# Tuning a minibinder against a Pantoea LprI-like protein

The target is a Pantoea protein containing a lysozyme inhibitor LprI-like N-terminal domain. Its site combines hydrophobic helix surfaces, acidic side chains and two loops.

Target sequence: MKRLHKLALIAVSLGISASALAEDTCVKQPSDGALFQCTVQQKKLAEDDLNKEYQTAKKRIVQMYGTQKKLADDYVATLVDTQRSWLRYRDGQCKLEAFAAEEGSNANAVATNLCVIRIDKERTAILKQLPY

Starting 77-residue minibinder: MKTFDGLTAEEKKDPEVLLELAQRFTPDPELAAEIAEAGREFVESLPESEIEGSDLRLALAMLQKAKEVQAREAAKQ

Predicted complex (target, then binder):
Amino acid sequence: MKRLHKLALIAVSLGISASALAEDTCVKQPSDGALFQCTVQQKKLAEDDLNKEYQTAKKRIVQMYGTQKKLADDYVATLVDTQRSWLRYRDGQCKLEAFAAEEGSNANAVATNLCVIRIDKERTAILKQLPY
Amino acid sequence: MKTFDGLTAEEKKDPEVLLELAQRFTPDPELAAEIAEAGREFVESLPESEIEGSDLRLALAMLQKAKEVQAREAAKQ
Repeated sequence: MKRLHKLALIAVSLGISASALAEDTCVKQPSDGALFQCTVQQKKLAEDDLNKEYQTAKKRIVQMYGTQKKLADDYVATLVDTQRSWLRYRDGQCKLEAFAAEEGSNANAVATNLCVIRIDKERTAILKQLPY
Repeated sequence: MKTFDGLTAEEKKDPEVLLELAQRFTPDPELAAEIAEAGREFVESLPESEIEGSDLRLALAMLQKAKEVQAREAAKQ
């Protein structure tokens, strides 16, 4: 009777390992130069993954609605508008998270990049759920 | 106010310098002390020859601790 919960836990833990380890890897880099470059590289990977998933989500929406073109177009238009609003949110949030580090400093840039990596990965996961 | 750029090894070992840096994250003296302790622990983990070049990693260690203590405080409300 209490055994039904075990199967759900195994499937979840395998899906996010690479992204989380990469962020942890950046903070443990052996030099300031290596730390900085790690955050630049990981930000590019997270941005590329987000953009790829965004385009793939549009294709899934079109495929799901098939011949119902108006519904597909309205869904995609809503996604496009929402993604633009989300980008403004992300950039503002990351300015807040980096605020304690001096503007224009390397510490501010690293804090911003780590915030962008995190929020991009969260958005990518949400986009993978589309369409509802 | 002290910044994370150009800190000497002696400055990174100074508890008063670390506390001043921690105050960039919070005015709360008990929380700032926790953040400064994370900075001290980071510096202590380094070989002496590596301390001077560690400004960015020190700043990041203290920022990560600040996020932890702020999340803990938010959960109390």

The binder's fourth helix lies against target Asp32, Leu35, Phe36, Ala107 and Val110, while its second helix and an N-terminal loop meet the target loop around Ala100 and Glu102. None of these binders has been made or assayed, so structures and outcomes alike are predictions.

## Trial 1: p.Arg24Gln

In the binder's second helix, p.Arg24Gln gives a predicted loss. Arginine only grazes target Ala100 and Glu102, yet the glutamine variant cannot be placed reliably. Losing a positive charge near Glu102 may matter.

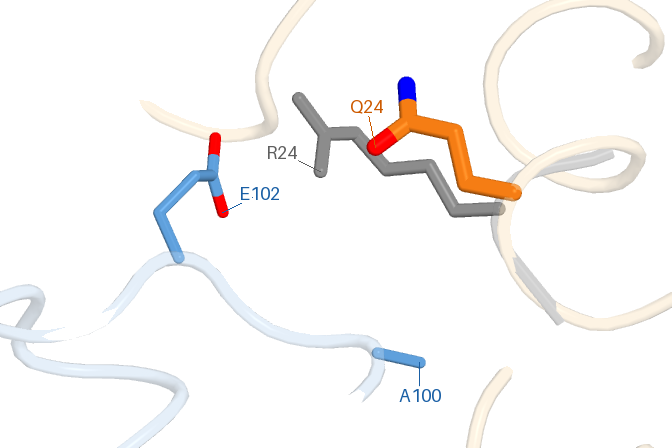
Binder p.Arg24Gln laid onto the earlier pose, with the old side chain gray, the new one orange, and target Ala100 and Glu102 blue. These views use one predicted model apiece and draw its polar contacts as dashes; only those that persist from model to model count as bonds in the text.

## Trial 2: p.Ser54Lys

Computed binding goes down sharply with p.Ser54Lys in the fourth helix. Serine just brushes target Asp32, and lysine leaves the binding mode uncertain. A nearby opposite charge is apparently not enough, though the contacts don't explain the loss.

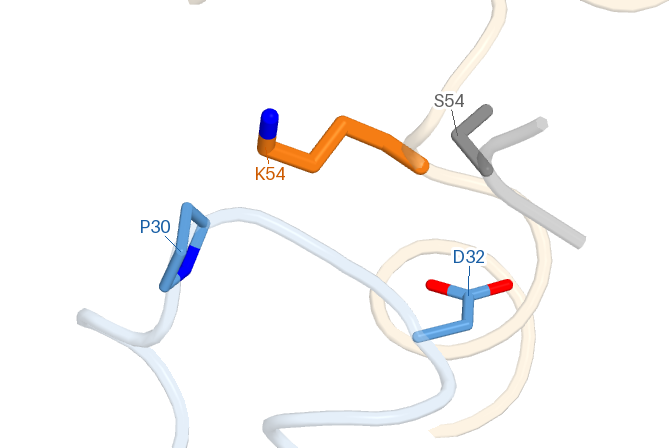
Binder p.Ser54Lys beside target Pro30 and Asp32.

## Trial 3: p.Arg57Ala

The fourth-helix change p.Arg57Ala makes the modelled interaction much weaker. Arginine forms a salt bridge with target Asp32 and a hydrogen bond to the Pro30 backbone. Alanine's methyl group can supply neither, which probably explains why no convincing complex emerges.

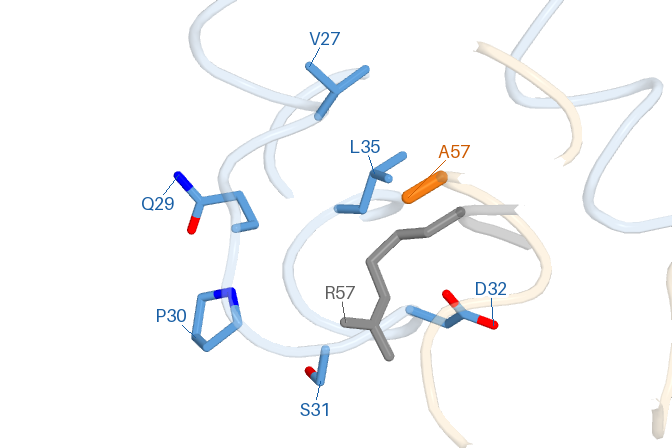
Binder p.Arg57Ala with target Pro30, Ser31 and Asp32.

## Trial 4: p.Leu56Ser

One residue earlier, p.Leu56Ser leaves computed binding about level. Serine gives up leucine's packing against target Leu35, Phe36 and Val110, but hydrogen-bonds to Asn106 and the Ala107 backbone. These effects may roughly cancel. The starting design remains the running best.

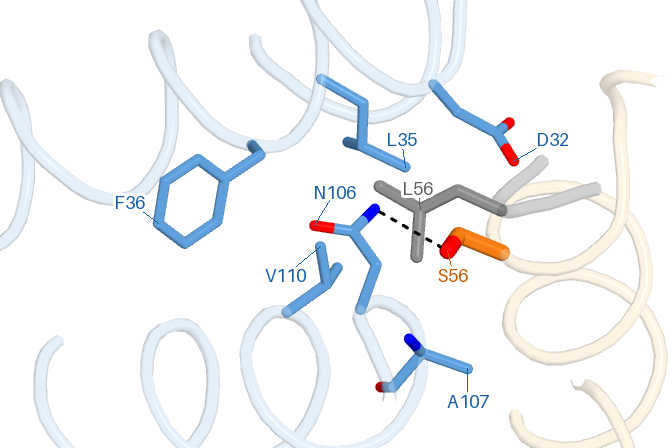
Binder p.Leu56Ser among target Leu35, Phe36, Asn106 and Ala107.

## Trial 5: p.Asp5Glu and p.Ala59Phe

Together, p.Asp5Glu in the N-terminal loop and p.Ala59Phe in the fourth helix yield a predicted gain. Where aspartate hardly reaches target Ser105, the longer glutamate rests against it and hydrogen-bonds to the Asn106 backbone. Phenylalanine expands alanine's marginal contact with target Ala107 across Ala100, Ala101, Ala107 and Ala111, whose small side chains plausibly leave room for a ring. Either change could be responsible, and both are carried forward.

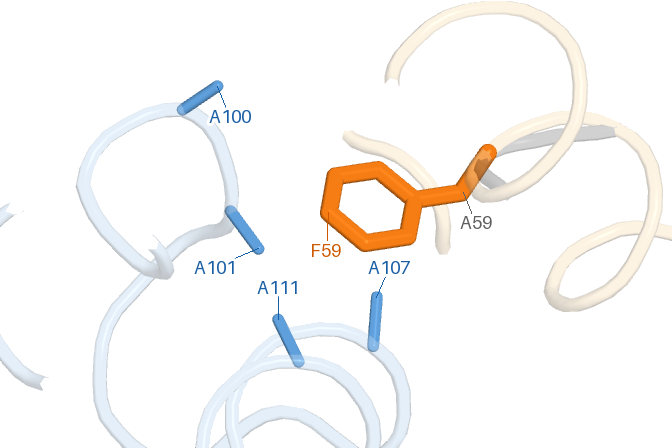
Binder p.Ala59Phe against target Ala100, Ala101, Ala107 and Ala111, with the old binder laid onto the new pose.

## Trial 6: p.Phe59Leu and p.Ala71Glu

The predicted effect of p.Phe59Leu with p.Ala71Glu, both in the fourth helix, is negative. Of the target's alanine patch, leucine reaches only Ala107. Binder position 71 makes no lasting contact either way, so reduced coverage is the likelier cause, though it isn't isolated.

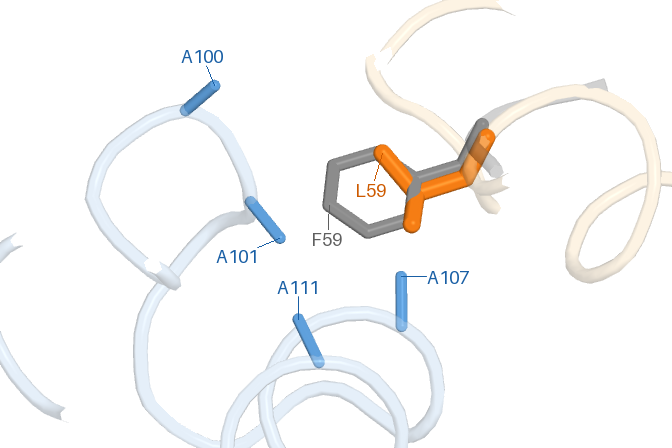
Binder p.Phe59Leu over target Ala100, Ala101, Ala107 and Ala111.

## Trial 7: p.Arg24Val

With p.Arg24Val, the modelled interaction gets weaker. In the running best, this arginine lies against target Ala100 and hydrogen-bonds to its backbone. Valine, short and nonpolar, scarcely reaches it, suggesting that length and polar character both count here.

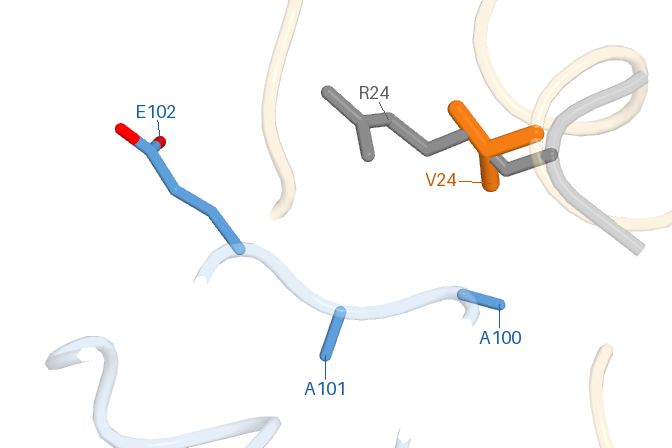
Binder p.Arg24Val near target Ala100, Ala101 and Glu102.

## Trial 8: p.Leu56Arg and p.Leu60Phe

Pairing p.Leu56Arg with p.Leu60Phe in the fourth helix brings a large predicted loss. Binder Leu56 normally contacts target Phe36 and Ala107, while Leu60 meets target Leu35, Val110 and Leu114. Burying a charge or crowding in a ring could be responsible, but there is no dependable pose to check.

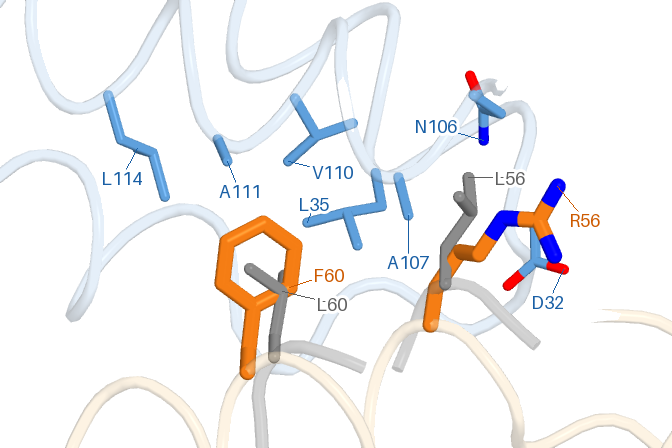
Binder p.Leu56Arg and p.Leu60Phe with target Asp32, Leu35, Val110 and Leu114.

## Trial 9: p.Leu56Lys and p.Arg57Phe

Combining p.Leu56Lys and p.Arg57Phe sends computed binding steeply down, with no trustworthy placement. The pair puts a charge where leucine meets target Phe36 and removes the charge that pairs with target Asp32, so both positions are probably mismatched.

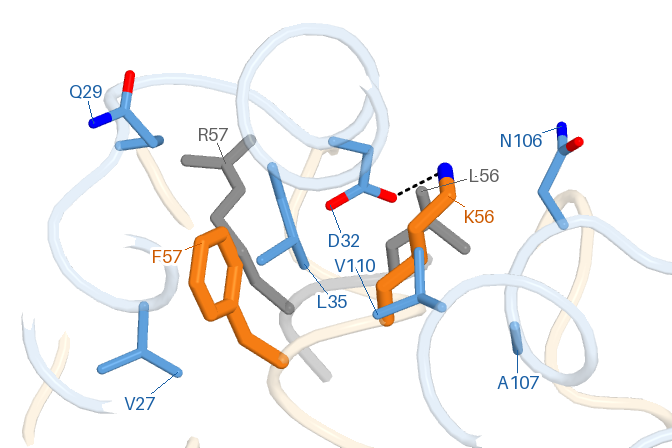
Binder p.Leu56Lys and p.Arg57Phe near target Asp32, Leu35 and Ala107.

## Trial 10: p.Glu5Lys

Reversing the loop charge with p.Glu5Lys has a negative predicted effect. Glutamate's contacts with target Ser105 and Asn106 disappear, and lysine finds no steady partner. The target backbone there likely wants a hydrogen-bond acceptor, which lysine's side chain lacks.

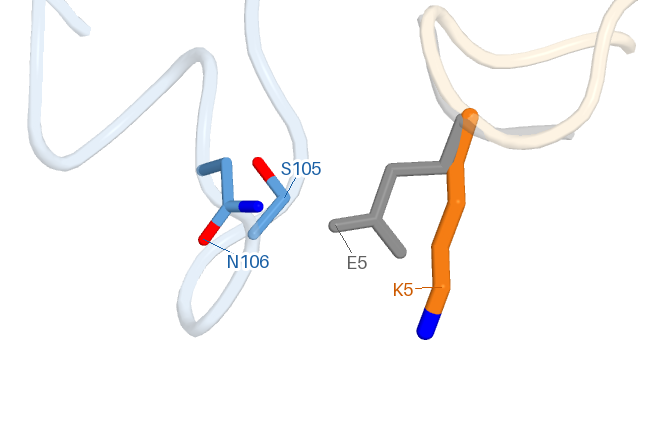
Binder p.Glu5Lys beside target Ser105 and Asn106.

## Trial 11: p.Arg57Tyr

After p.Arg57Tyr, the modelled interaction is far weaker and its geometry unresolved. Tyrosine offers bulk and a hydroxyl but cannot replace the salt bridge to target Asp32, suggesting that size alone doesn't satisfy this position.

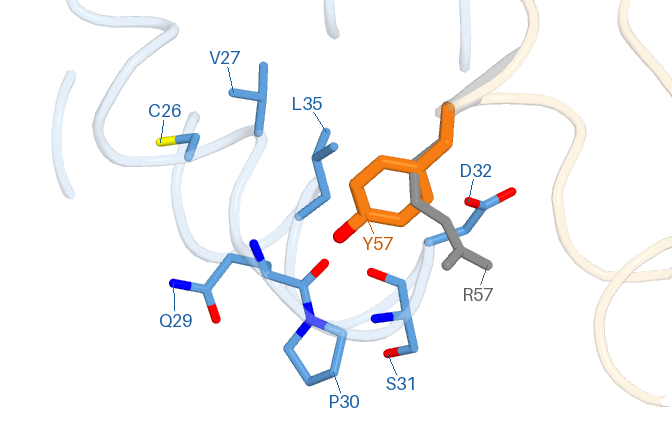
Binder p.Arg57Tyr laid onto the earlier pose, near target Pro30, Ser31 and Asp32.

## Trial 12: p.Ala71Val

Computed binding is essentially unchanged by p.Ala71Val. Neither side chain holds a target contact from this far end of the fourth helix, and the change is not kept.

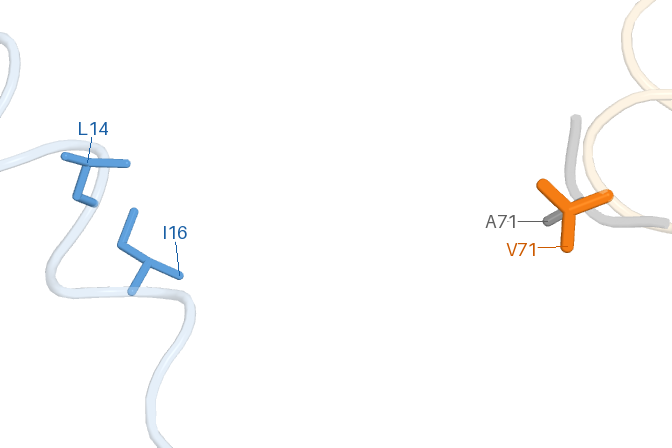
Binder p.Ala71Val, shown with target Leu14 and Ile16.

## Trial 13: p.Leu60Met

With p.Leu60Met, computed binding goes up. Methionine keeps leucine's contacts with target Leu35, Val110 and Leu114 and adds Val27, perhaps because an unbranched chain adapts more easily. Binder Gln64 also reaches Val27 and binder Lys67 forms a salt bridge with target Glu23, although binder Phe59 leaves target Ala100. This becomes the running best.

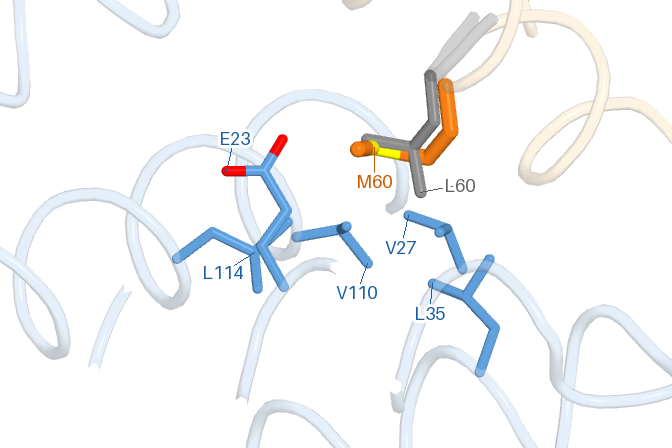
Binder p.Leu60Met among target Val27, Leu35, Val110 and Leu114.

## Trial 14: p.Phe25Trp and p.Arg57Leu

The second-helix change p.Phe25Trp, together with p.Arg57Leu, produces a predicted loss. Tryptophan sits on target Ala100 just as phenylalanine does. Leucine retains the main-chain hydrogen bond to target Asp32 and touches Leu35, but loses the salt bridge and the bond to Pro30. That is the likelier cost, although tryptophan may contribute.

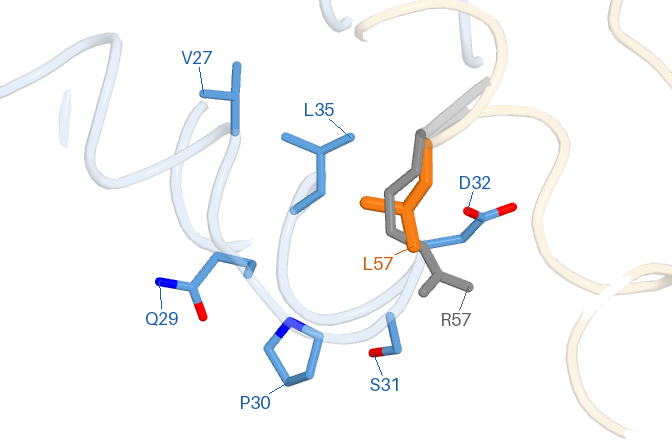
Binder p.Arg57Leu with target Pro30, Ser31, Asp32 and Leu35.

## Trial 15: p.Thr3Ala

In the N-terminal loop, p.Thr3Ala has a roughly neutral predicted effect. Threonine leans on target Glu102 whereas alanine only skims it, so that packing seems dispensable. The running best keeps threonine.

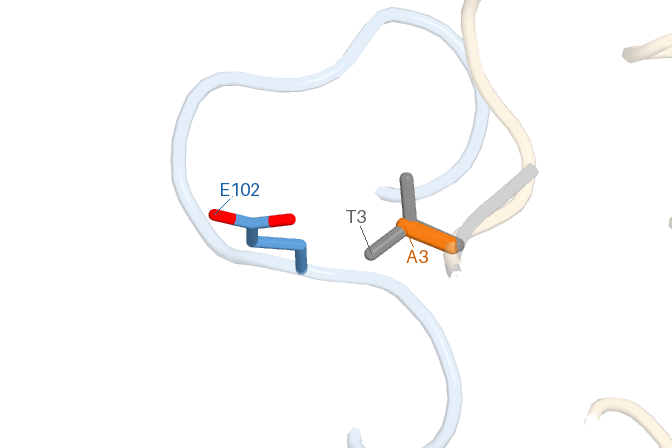
Binder p.Thr3Ala beside target Glu102.

## Trial 16: p.Met60Ala

Shortening the side chain with p.Met60Ala makes the modelled interaction stronger. Alanine retains only target Val27 among methionine's partners, and the salt bridge to target Glu23 goes. However, binder Arg57 now touches target Leu35, and binder Leu63 meets target Ala111. A smaller residue may let the helix settle differently, so bulk alone doesn't explain this position. Alanine is carried forward.

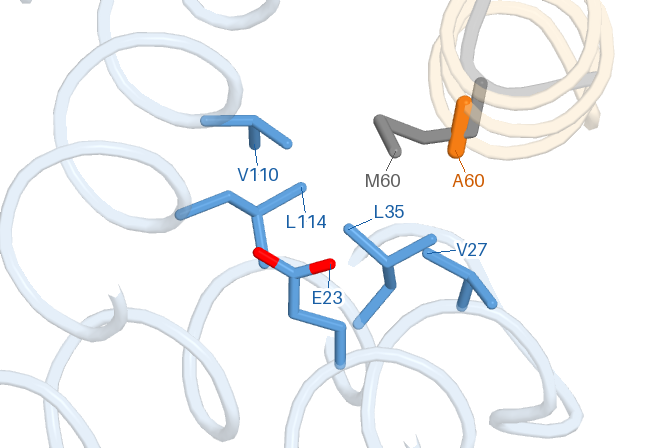
Binder p.Met60Ala with target Val27, Leu35, Val110 and Leu114.

## Trial 17: p.Leu56Ser

On this background, p.Leu56Ser causes a large predicted loss. Serine again hydrogen-bonds to target Asn106 and Ala107 and gives up Phe36, much as in the neutral trial 4. The contacts don't settle why the outcomes differ, but with alanine at binder position 60, Leu56 may carry more of the hydrophobic burial.

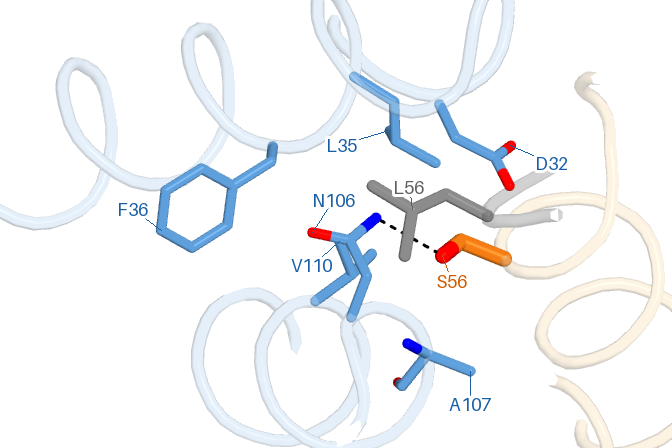
Binder p.Leu56Ser among target Phe36, Asn106, Ala107 and Val110.

## Trial 18: p.Thr3Ala and p.Glu20Lys

The predicted effect of p.Thr3Ala plus the second-helix change p.Glu20Lys is positive. Threonine's faint contact with target Glu102 becomes a hydrogen bond from alanine's backbone. Binder Lys2 engages target Gly104 and Ser105, and binder Gln64 bonds to target Asp24.

Binder position 20 has no stable contact before or after, though lysine might suit the acidic site from a distance. Alanine alone is neutral in trial 15, but that background differs, so the credit stays unassigned. Both changes are kept.

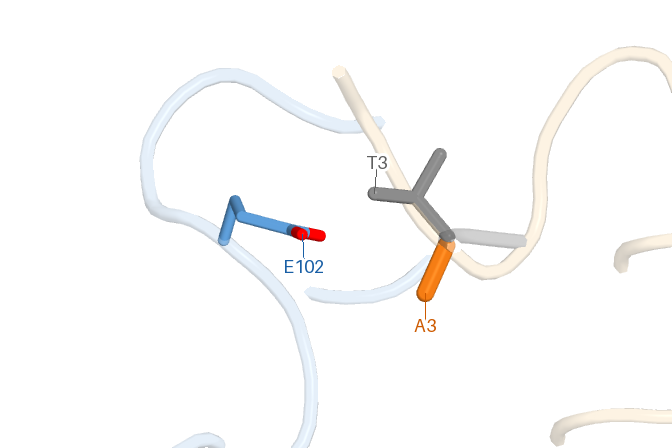
Binder p.Thr3Ala next to target Glu102.

## Trial 19: p.Glu5Asn

Computed binding goes down with p.Glu5Asn. Asparagine loses glutamate's hydrogen bond to the target Asn106 backbone, and binder Lys2 and Ala3 lose their new contacts too. Glutamate's reach and charge may therefore help position the whole loop.

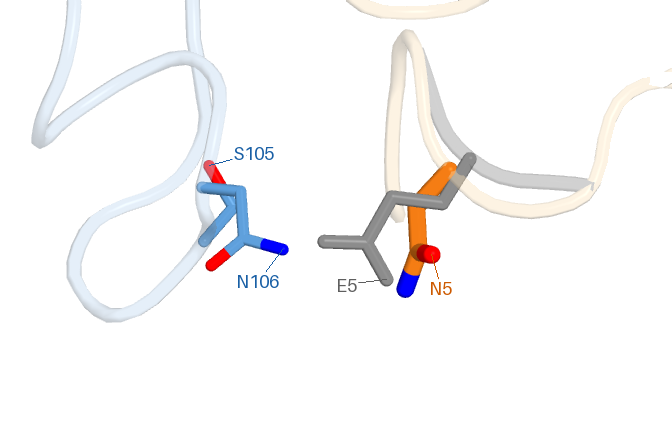
Binder p.Glu5Asn near target Ser105 and Asn106.

## What this target wants

The overall best is the trial 18 design, a large predicted gain over the start. It carries p.Thr3Ala, p.Asp5Glu, p.Glu20Lys, p.Ala59Phe and p.Leu60Ala, and its interface is modelled with confidence.

Final sequence: MKAFEGLTAEEKKDPEVLLKLAQRFTPDPELAAEIAEAGREFVESLPESEIEGSDLRLFAAMLQKAKEVQAREAAKQ

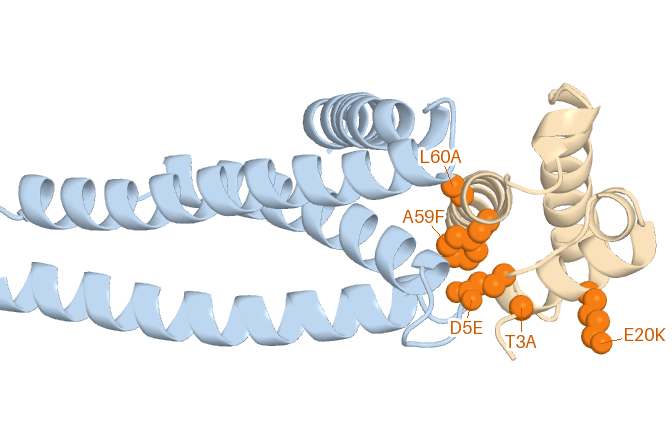
The whole final complex, with the target pale blue, the binder pale orange and side chains that differ from the start as orange spheres.

The predictions favor a fourth helix that combines charge pairing with hydrophobic packing. Binder Arg57 pairs with target Asp32 and bonds to the Pro30 backbone, and every variant lacking it fares worse. Binder Leu56 covers target Phe36 and Val110, while Phe59 appears to suit the target's alanine patch. At binder position 60, alanine is favored over methionine, and methionine over leucine.

Around that core, the predictions favor long, charged side chains that reach the target backbone: binder Glu5 to target Asn106, and binder Arg24 to target Ala100, with a salt bridge to Glu102 in the final model.

They disfavor lysine at binder position 54, lysine or asparagine at 5, and glutamine or valine at 24. Positive charge at 56 also looks unfavorable, though it appears only in paired changes. Serine there is tolerated in one background and costly in another, so recheck a neutral change whenever its neighbors change.